# Fitting a nanobody to a helical face of a Bacillus DnaD domain protein

Aromatic rings and carboxylates make different demands on a binder. Rings favor close, nonpolar cover, whereas carboxylates are costly to strip of water unless they receive polar partners in return. The helical site on this target, a DnaD domain-containing protein from Bacillus, presented both side by side. All structures and outcomes described here came from computational prediction and assessment of the interface, and none was measured.

Target sequence: MEKLEEYICTLSSKGFKLGEEAIGFIYFGKEMTSAPDWIANIAIECTLKAQRRFDGGFYVSLLETLMNNKVSSRKEAYYLMKEYGIQVS

Starting nanobody (VHH) sequence: DVQLVESGGGLVQPGGSLRLSCAASGFTSSIDVMGWFRQAPGKEREFIGSINVGNGKTSYAVSEKGRFTISRDNSKNTLYLQMNSLRPEDTAVYYCAAGSRGGPHGRDGYWGQGTLVTVSS

Predicted structure:
């Protein structure tokens, strides 16, 4: 699975550079929710798609939703995000 | 070591207000984000909001309805949560949290012990 650090680099290589403030908040949310990297990556992706920018509150709310529903695969995670009205793909 | 100590919890009537405090001490120069979470009886811990230490920017959970305000006193390393128009469903243990810049492979997270807020007639 892609690590969080690698995913952040991937976004940068595609021209989507997150500032230090956003990166700090990303790690904060991950640590505080005990989310694994792959869940954090999905939460970041869905936040950027839904908000067209990084929104920390939106990001953490998605993290909590994914963790509380105990998703065990990317397929389950994207299904759940689609139920929340977030276009993924 | 970073220590977070919450205070200000207690019993309050519906419609009332409380201000929670979280004093940070110890190795605080590496903390770059602080925030509030809560856990109601029988529920999962839920994010309320956070503040970036460097620029003071706040972020709130999507579910937040504008009744809570986060602020910070840089001179005292103290985080605040102002809670207004309190309702029985706000009854929970409120936790202060902080994240610091970690070593090359991660970030350290810190939790306070929590302070109980009870909203009841």
């Amino acid at each position: 699975m892609e690590k969080l650090e690698e995913y952040i680099c991937t976004l940068s290589s595609k021209g989507f550079k997150l500032g230090e403030e956003a990166i700090g908040f990303i790690y904060f949310g991950k640590e505080m929710t005990s989310a694994p990297d792959w869940i954090a990556n999905i939460a970041i992706e869905c936040t950027l798609k839904a908000q067209r920018r990084f929104d920390g509150g939106f990001y953490v709310s998605l993290l909590e939703t994914l963790m509380n529903n105990k998703v065990s695969s990317r397929k389950e995670a994207y299904y759940l995000m689609k139920e929340y009205g977030i276009q993924v793909s | 070591d970073v220590q977070l100590v919450e205070s200000g919890g207690g019993l309050v009537q519906p419609g009332g207000s409380l201000r929670l405090s979280c004093a940070a001490s110890g190795f605080t120069s590496s903390i770059d984000v602080m925030g509030w979470f809560r856990q109601a009886p029988g529920k999962e811990r839920e994010f309320i909001g956070s503040i970036n230490v460097g620029n003071g920017k706040t972020s709130y959970a999507v579910s937040e309805k504008g009744r809570f305000t986060i602020s910070r006193d840089n001179s005292k390393n103290t985080l605040y949560l102002q809670m207004n128009s309190l309702r029985p469903e706000d009854t929970a243990v409120y936790y202060c949290a902080a994240g610091s810049r970690g070593g090359p492979h991660g970030r350290d997270g810190y939790w306070g012990q929590g302070t109980l807020v009870t909203v009841s007639s």

Residues are numbered sequentially along each chain, without an antibody numbering scheme.

In the starting model, binder Val33, Ser50, Ser59 and Ala97 gathered around target Phe25 and Phe28, while the binder's Asn52 and Asn55 met target Glu21. From CDR3, Arg101 formed a salt bridge with target Glu20, and Arg107 lay against target Gly24 and Tyr27. The nanobody framework also took part: its Phe37 and Trp111 covered target Met32, and its Glu44, Phe47 and Val62 reached the target stretch from Gly57 to Asn68.

Each variant was made from, and compared with, the parent sequence, meaning the best design up to that point. All edits were in the binder.

## The CDR2 loop and the base of CDR3

The predicted outcome of p.Asn52Glu was a large gain in binding. In CDR2, Asn52 had rested against target Glu21, whereas the glutamate only grazed target Glu21 and Phe25. Binder Asn55 also lost its hydrogen bond to Glu21. These contacts did not explain the gain, and simple electrostatics would argue against adding an acid near another acid. The variant became the parent sequence.

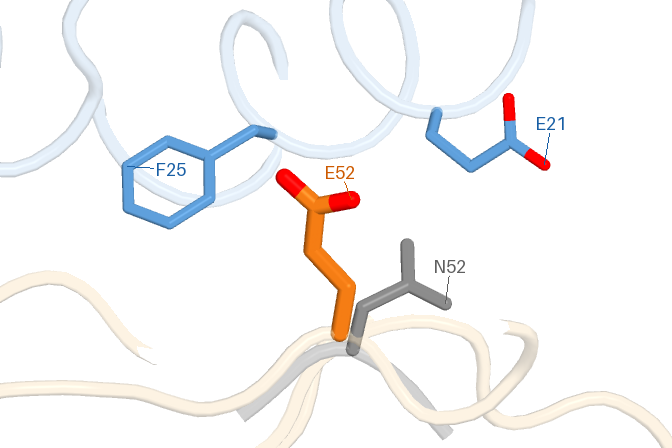
Close-up of p.Asn52Glu with target Glu21 and Phe25, showing the old side chain in gray, the new one in orange and target residues in blue. Only one of the repeated predictions is pictured each time, with dashes for its possible hydrogen bonds; the text counts only contacts that most of the models share.

The variant carrying p.Ala98Trp underperformed the parent sequence in predicted binding and was set aside. Alanine at this CDR3 position had made only marginal contact with target Phe28 and Met32, and tryptophan did no more. The indole may have been awkward to accommodate, although the contacts showed no specific cause.

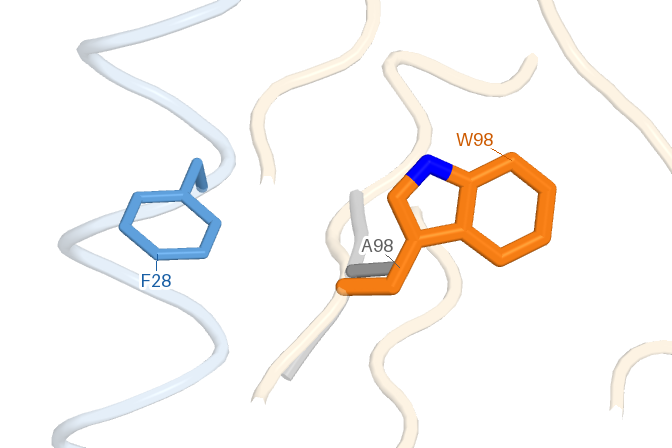
The p.Ala98Trp edit beside target Phe28.

Modelled binding under p.Asn55Val was essentially preserved. Asn55 in CDR2 had scarcely reached target Glu21, while valine settled against it. A hydrocarbon side chain cannot donate a hydrogen bond to a carboxylate, which may be why the closer contact earned nothing. The parent sequence kept its asparagine.

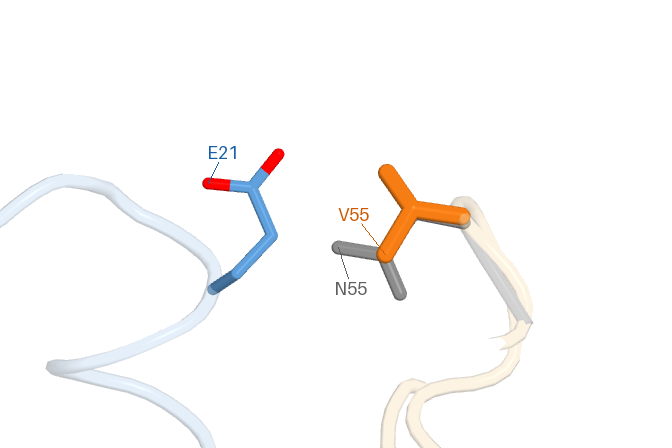
The p.Asn55Val edit beside target Glu21.

## The strands facing the target's phenylalanines

Introducing p.Gly35Asn brought a steep decline in predicted binding. Gly35, at the end of CDR1, had lain just within reach of target Phe28, and with asparagine the complex could not be modelled reliably. Glycine has no side chain, so it plausibly left room that the target's ring needed. It was retained.

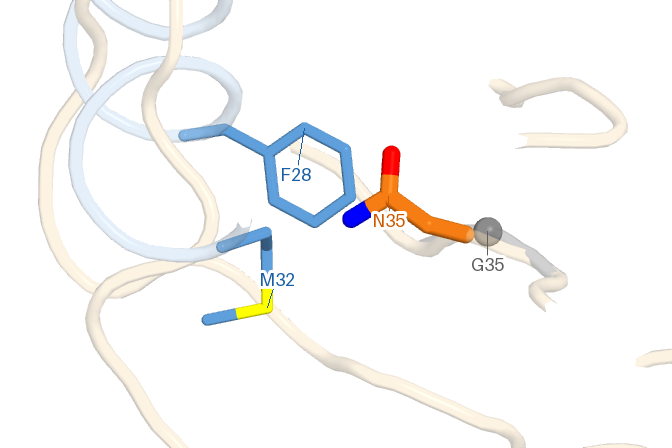
The p.Gly35Asn variant laid onto the parent sequence's pose, with target Phe28 and Met32.

The computed result of p.Ser50Val was a large loss of binding, and the edit was dropped. Ser50 in CDR2 had contacted target Phe25, and valine reached both Phe25 and Phe28. However, binder Ser59 lost contact with target Gly56, and binder Glu52 came close to the like charge of target Glu21. The branched side chain may have won its extra contact by disturbing the surrounding fit.

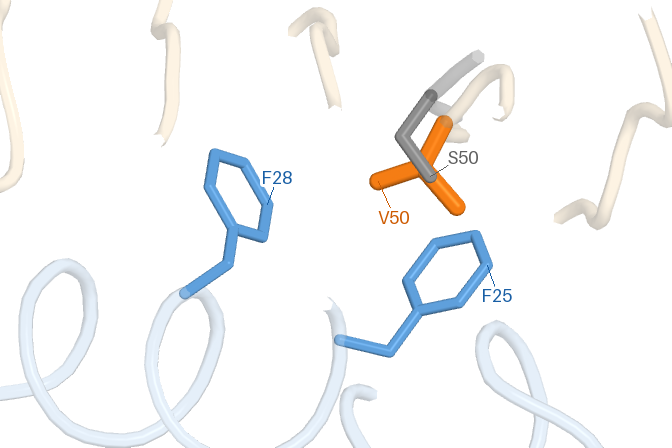
The p.Ser50Val edit with target Phe25 and Phe28.

## Around target Glu21 and Phe28

With p.Asn55Ser, the nanobody outperformed the parent sequence in predicted binding. Where asparagine had only brushed target Glu21, serine hydrogen-bonded to it, with both side-chain and backbone interactions. Binder Glu52 now lay against Glu21 despite their shared charge, and binder Ser59 let go of target Gly56. Given valine's neutral result, a short hydrogen-bond donor seemed to suit this spot better than nonpolar contact. The edit was carried forward alongside p.Asn52Glu.

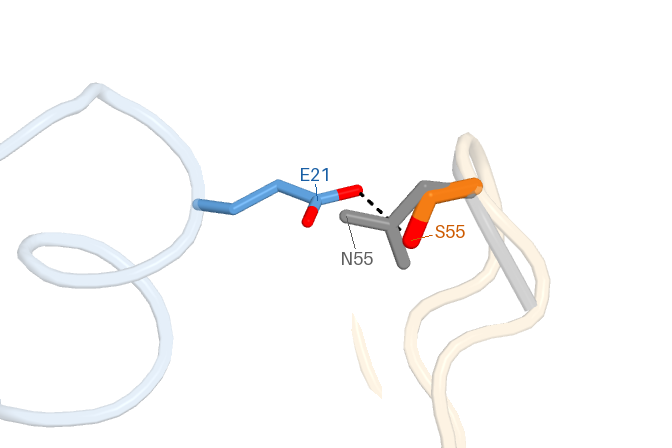
The p.Asn55Ser edit beside target Glu21.

Under p.Ala98Ile, expected binding stayed about the same. Like alanine, isoleucine remained at the fringe of target Phe28 and Met32, although elsewhere binder Glu52 gained contact with target Phe25. Neither larger residue tried at position 98 engaged the target more closely, suggesting that added bulk there had little to reach. Alanine stayed.

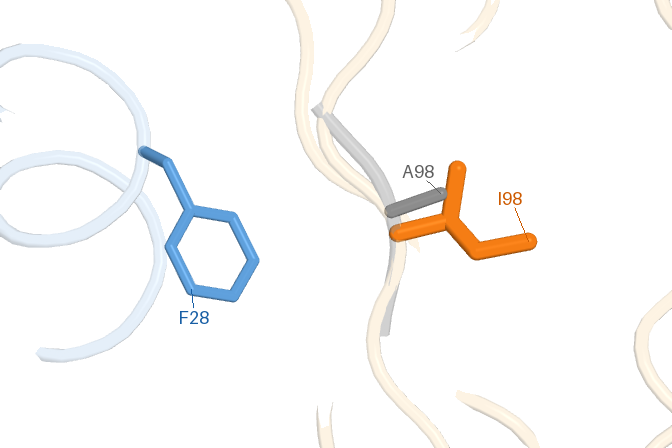
The p.Ala98Ile edit beside target Phe28.

Introducing p.Ser50Leu produced a sharp decline in modelled binding. Leucine kept serine's contact with target Phe25 and added Phe28, while binder Phe47 and Glu52 gained contact with target Gly57 and Phe25, respectively. Binder Ser55, however, lost its backbone hydrogen bond with target Glu21. As with valine, added nonpolar contact accompanied a poorer result, perhaps because the extra volume displaced CDR2. The edit was discarded.

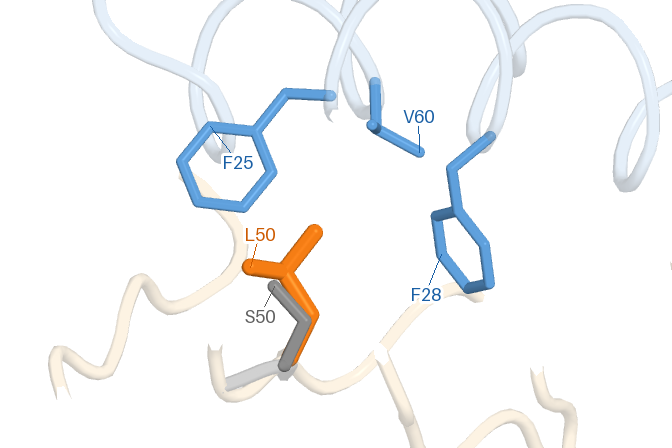
The p.Ser50Leu edit with target Phe25, Phe28 and Val60.

The predicted outcome of p.Glu52Arg was a large loss of binding. Glu52 had sat against target Glu21, so reversing its charge might have seemed helpful, yet arginine yielded no dependable bound arrangement. Its length may have been hard to house, but no reliable contacts were available to test that idea. Glutamate remained in the parent sequence.

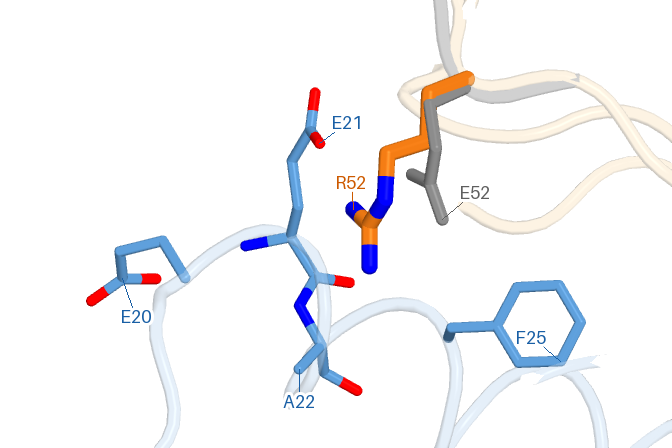
The p.Glu52Arg variant laid onto the parent sequence's pose, with target Glu20, Glu21, Ala22 and Phe25.

## The aromatic patch and the surrounding CDRs

The p.Gly99Glu variant fell far below the parent sequence in computed binding and was not kept. Gly99 in CDR3 had lightly touched target Phe28, whereas glutamate pressed against target Tyr27 and Phe28. Binder Lys57 also ended up near target Arg53, another positive charge. Either that repulsion or the cost of placing a carboxylate against rings could have contributed, as could the loss of glycine's backbone freedom.

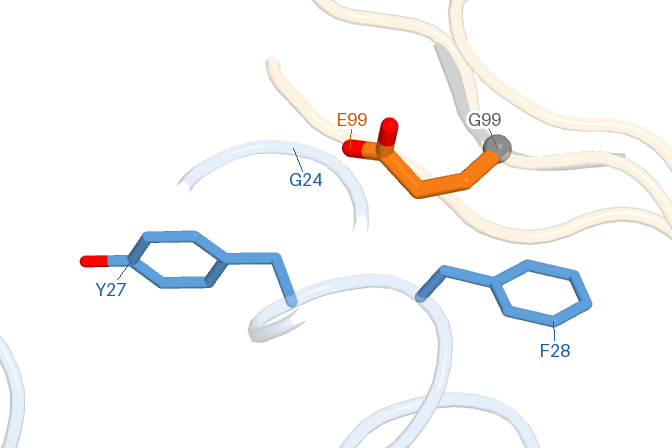
The p.Gly99Glu edit with target Gly24, Tyr27 and Phe28.

Predicted binding under p.Val33Leu was severely impaired. Val33 in CDR1 had spanned target Phe25 and Phe28, but the leucine variant could not be placed on the target with confidence. Leucine is also nonpolar, but it is longer and branches farther from the backbone, so shape probably mattered here. Valine was kept.

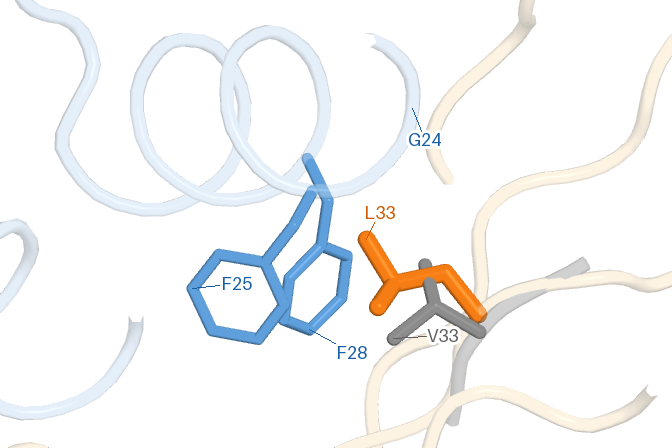
The p.Val33Leu variant laid onto the parent sequence's pose, with target Gly24, Phe25 and Phe28.

Introducing p.Ser50Phe led to a large decline in expected binding, and the edit was rejected. Serine had fitted against target Phe25, while phenylalanine left the binding geometry uncertain. Aromatic rings can stack favorably when there is room, but the valine and leucine variants had already suggested that this position offered little.

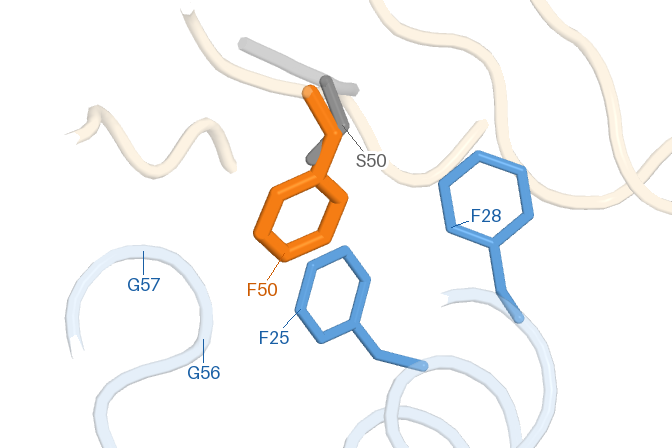
The p.Ser50Phe edit with target Phe25, Phe28, Gly56 and Gly57.

The modelled consequence of p.Ala97Ile was a large loss of binding. At the start of CDR3, Ala97 had nestled against target Phe28 and Met32, and isoleucine gave no trustworthy complex. A methyl group apparently filled the available space already, and the parent sequence was left unchanged.

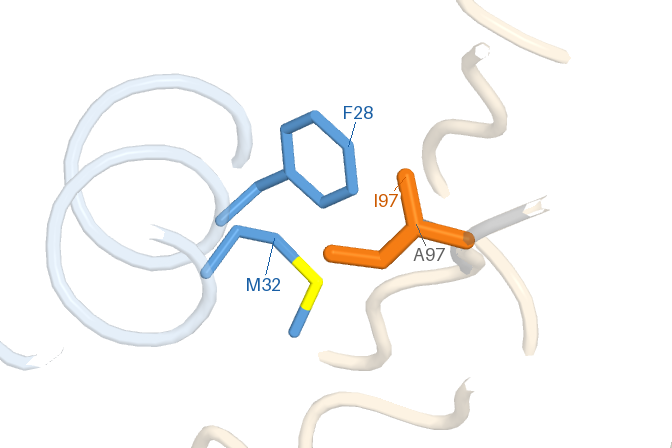
The p.Ala97Ile variant laid onto the parent sequence's pose, with target Phe28 and Met32.

The p.Ser50Trp variant trailed the parent sequence by a wide margin in predicted binding. With an indole replacing the small serine beside target Phe25, no convincing bound structure emerged, and serine stayed. Every replacement tried here was larger and lacked the hydroxyl, so crowding was the simplest inference, though a role for the hydroxyl could not be excluded.

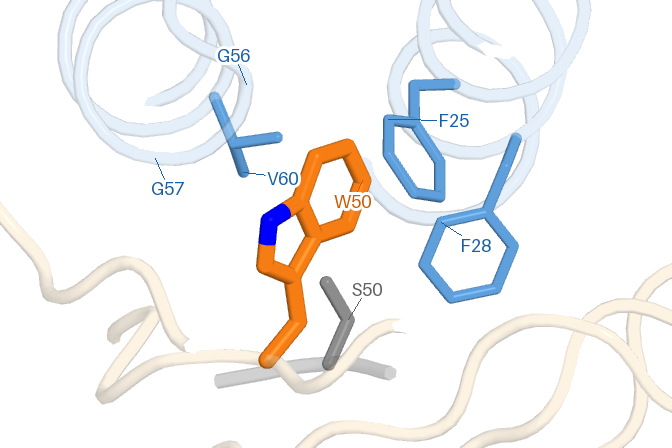
The p.Ser50Trp edit with target Phe25, Phe28, Gly56, Gly57 and Val60.

Computed binding under p.Val33Thr was greatly weakened, and the edit was dropped. Valine's contacts with target Phe25 and Phe28 gave way to a model too uncertain to interpret. Threonine is close to valine in shape but swaps a methyl for a hydroxyl. Read together with the leucine result, this suggested that position 33 needed to be both compact and nonpolar.

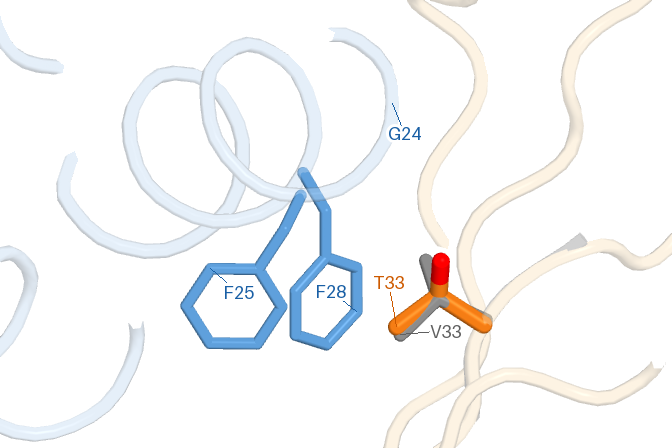
The p.Val33Thr edit with target Gly24, Phe25 and Phe28.

Introducing p.Ser59Leu caused a steep fall in predicted binding. Ser59, at the far end of CDR2, had leaned on target Phe25, whereas the leucine variant had no well-defined placement. As at binder position 50, the space beside this ring may have admitted only a small residue. Serine was retained.

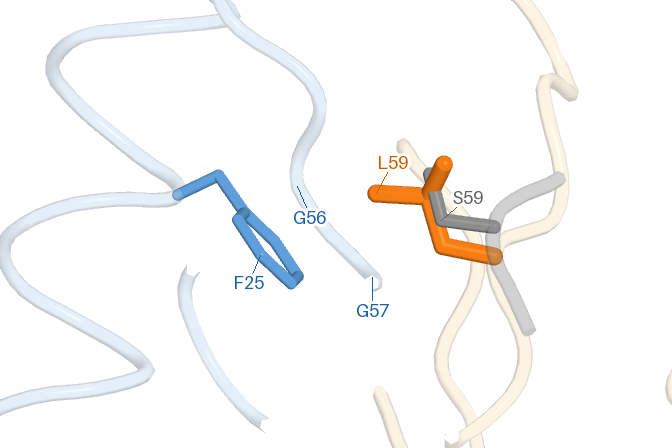
The p.Ser59Leu edit with target Phe25, Gly56 and Gly57.

## CDR3 along target Tyr27 and Glu31

The predicted outcome of p.Arg107Tyr was a gain in binding. In the parent sequence, Arg107 had contacted target Tyr27, and tyrosine extended that contact to target Phe28 and Glu31. Its flat ring and polar tip plausibly suited a place where aromatic and acidic surfaces met, and it had less flexibility to lose than arginine. The edit joined the parent sequence.

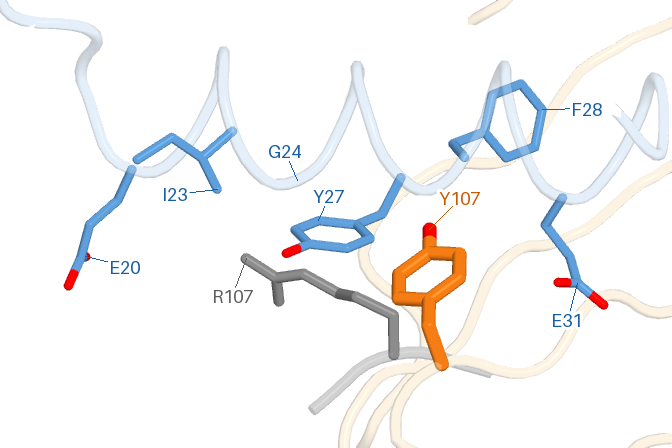
The p.Arg107Tyr edit with target Glu20, Ile23, Gly24, Tyr27, Phe28 and Glu31.

The p.Asp108His variant roughly matched the parent sequence in modelled binding and was not adopted. Aspartate and histidine both made only glancing contact with target Glu31. Removing a negative charge probably mattered little because this side chain was so loosely engaged.

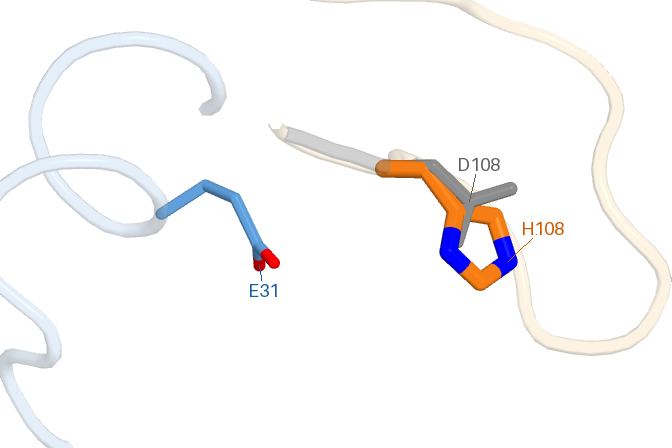
The p.Asp108His edit beside target Glu31.

Predicted binding under p.Gly109Ser was impaired. Gly109 had formed a backbone hydrogen bond with target Glu31, which serine traded for contact with target Met32. Glycine can adopt backbone angles that are unfavorable for other residues, and the hydrogen bond may have depended on that freedom. Glycine was kept.

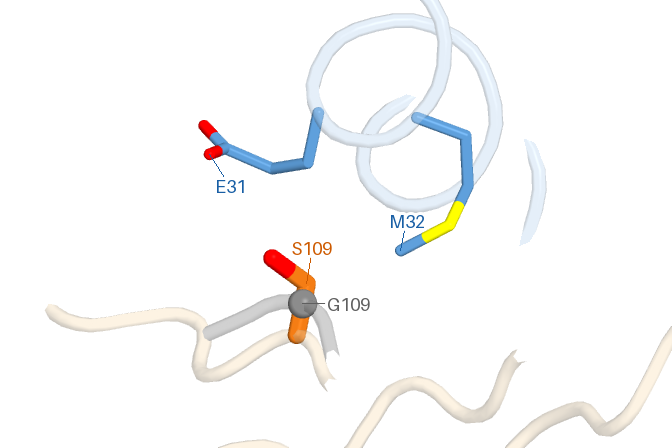
The p.Gly109Ser edit with target Glu31 and Met32.

## The whole interface

The best design overall carried p.Asn52Glu + p.Asn55Ser + p.Arg107Tyr. Its predicted binding was far better than that of the starting nanobody, and its interface was modelled with confidence.

Final nanobody sequence: DVQLVESGGGLVQPGGSLRLSCAASGFTSSIDVMGWFRQAPGKEREFIGSIEVGSGKTSYAVSEKGRFTISRDNSKNTLYLQMNSLRPEDTAVYYCAAGSRGGPHGYDGYWGQGTLVTVSS

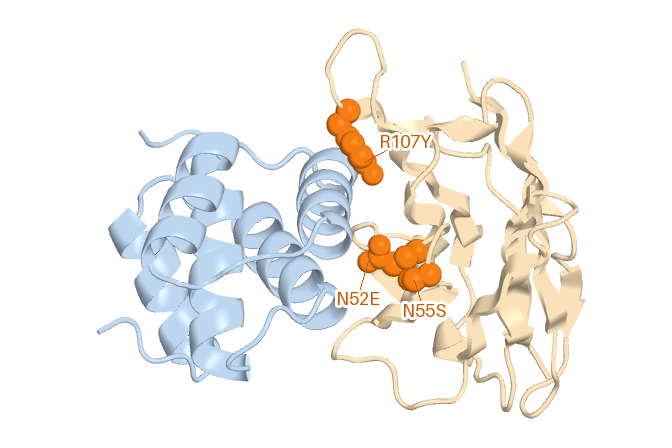
The whole final complex, with the target in pale blue, the binder in pale orange and the side chains that differ from the start as orange spheres.

The predictions favored compact binder residues around target Phe25 and Phe28: nonpolar valine at 33, alanine at 97, serine at 50 and 59, and glycine at 35 and 99. The framework completed the interface, with Phe37 and Trp111 on target Met32, Phe47 on target Val60 and Glu64, Val62 on target Phe58 and Ser61, and Glu44 on target Asn68. Those framework positions were never varied, so their preferences remained untested.

Near target Glu21, the predictions favored a small hydrogen-bond donor at binder position 55 and glutamate at 52, the latter for reasons the contacts did not reveal. Along target Tyr27 and Glu31, they favored tyrosine at binder position 107 and glycine at 109, with its backbone hydrogen bond intact. Binder positions 98 and 108 tolerated isoleucine and histidine, respectively, without benefit.

The binder changes to avoid, according to the same predictions, were arginine at 52, tryptophan at 98, a polar group at 33, serine at 109 and, most consistently, extra bulk at the small positions facing the target's phenylalanines, even when it added contact.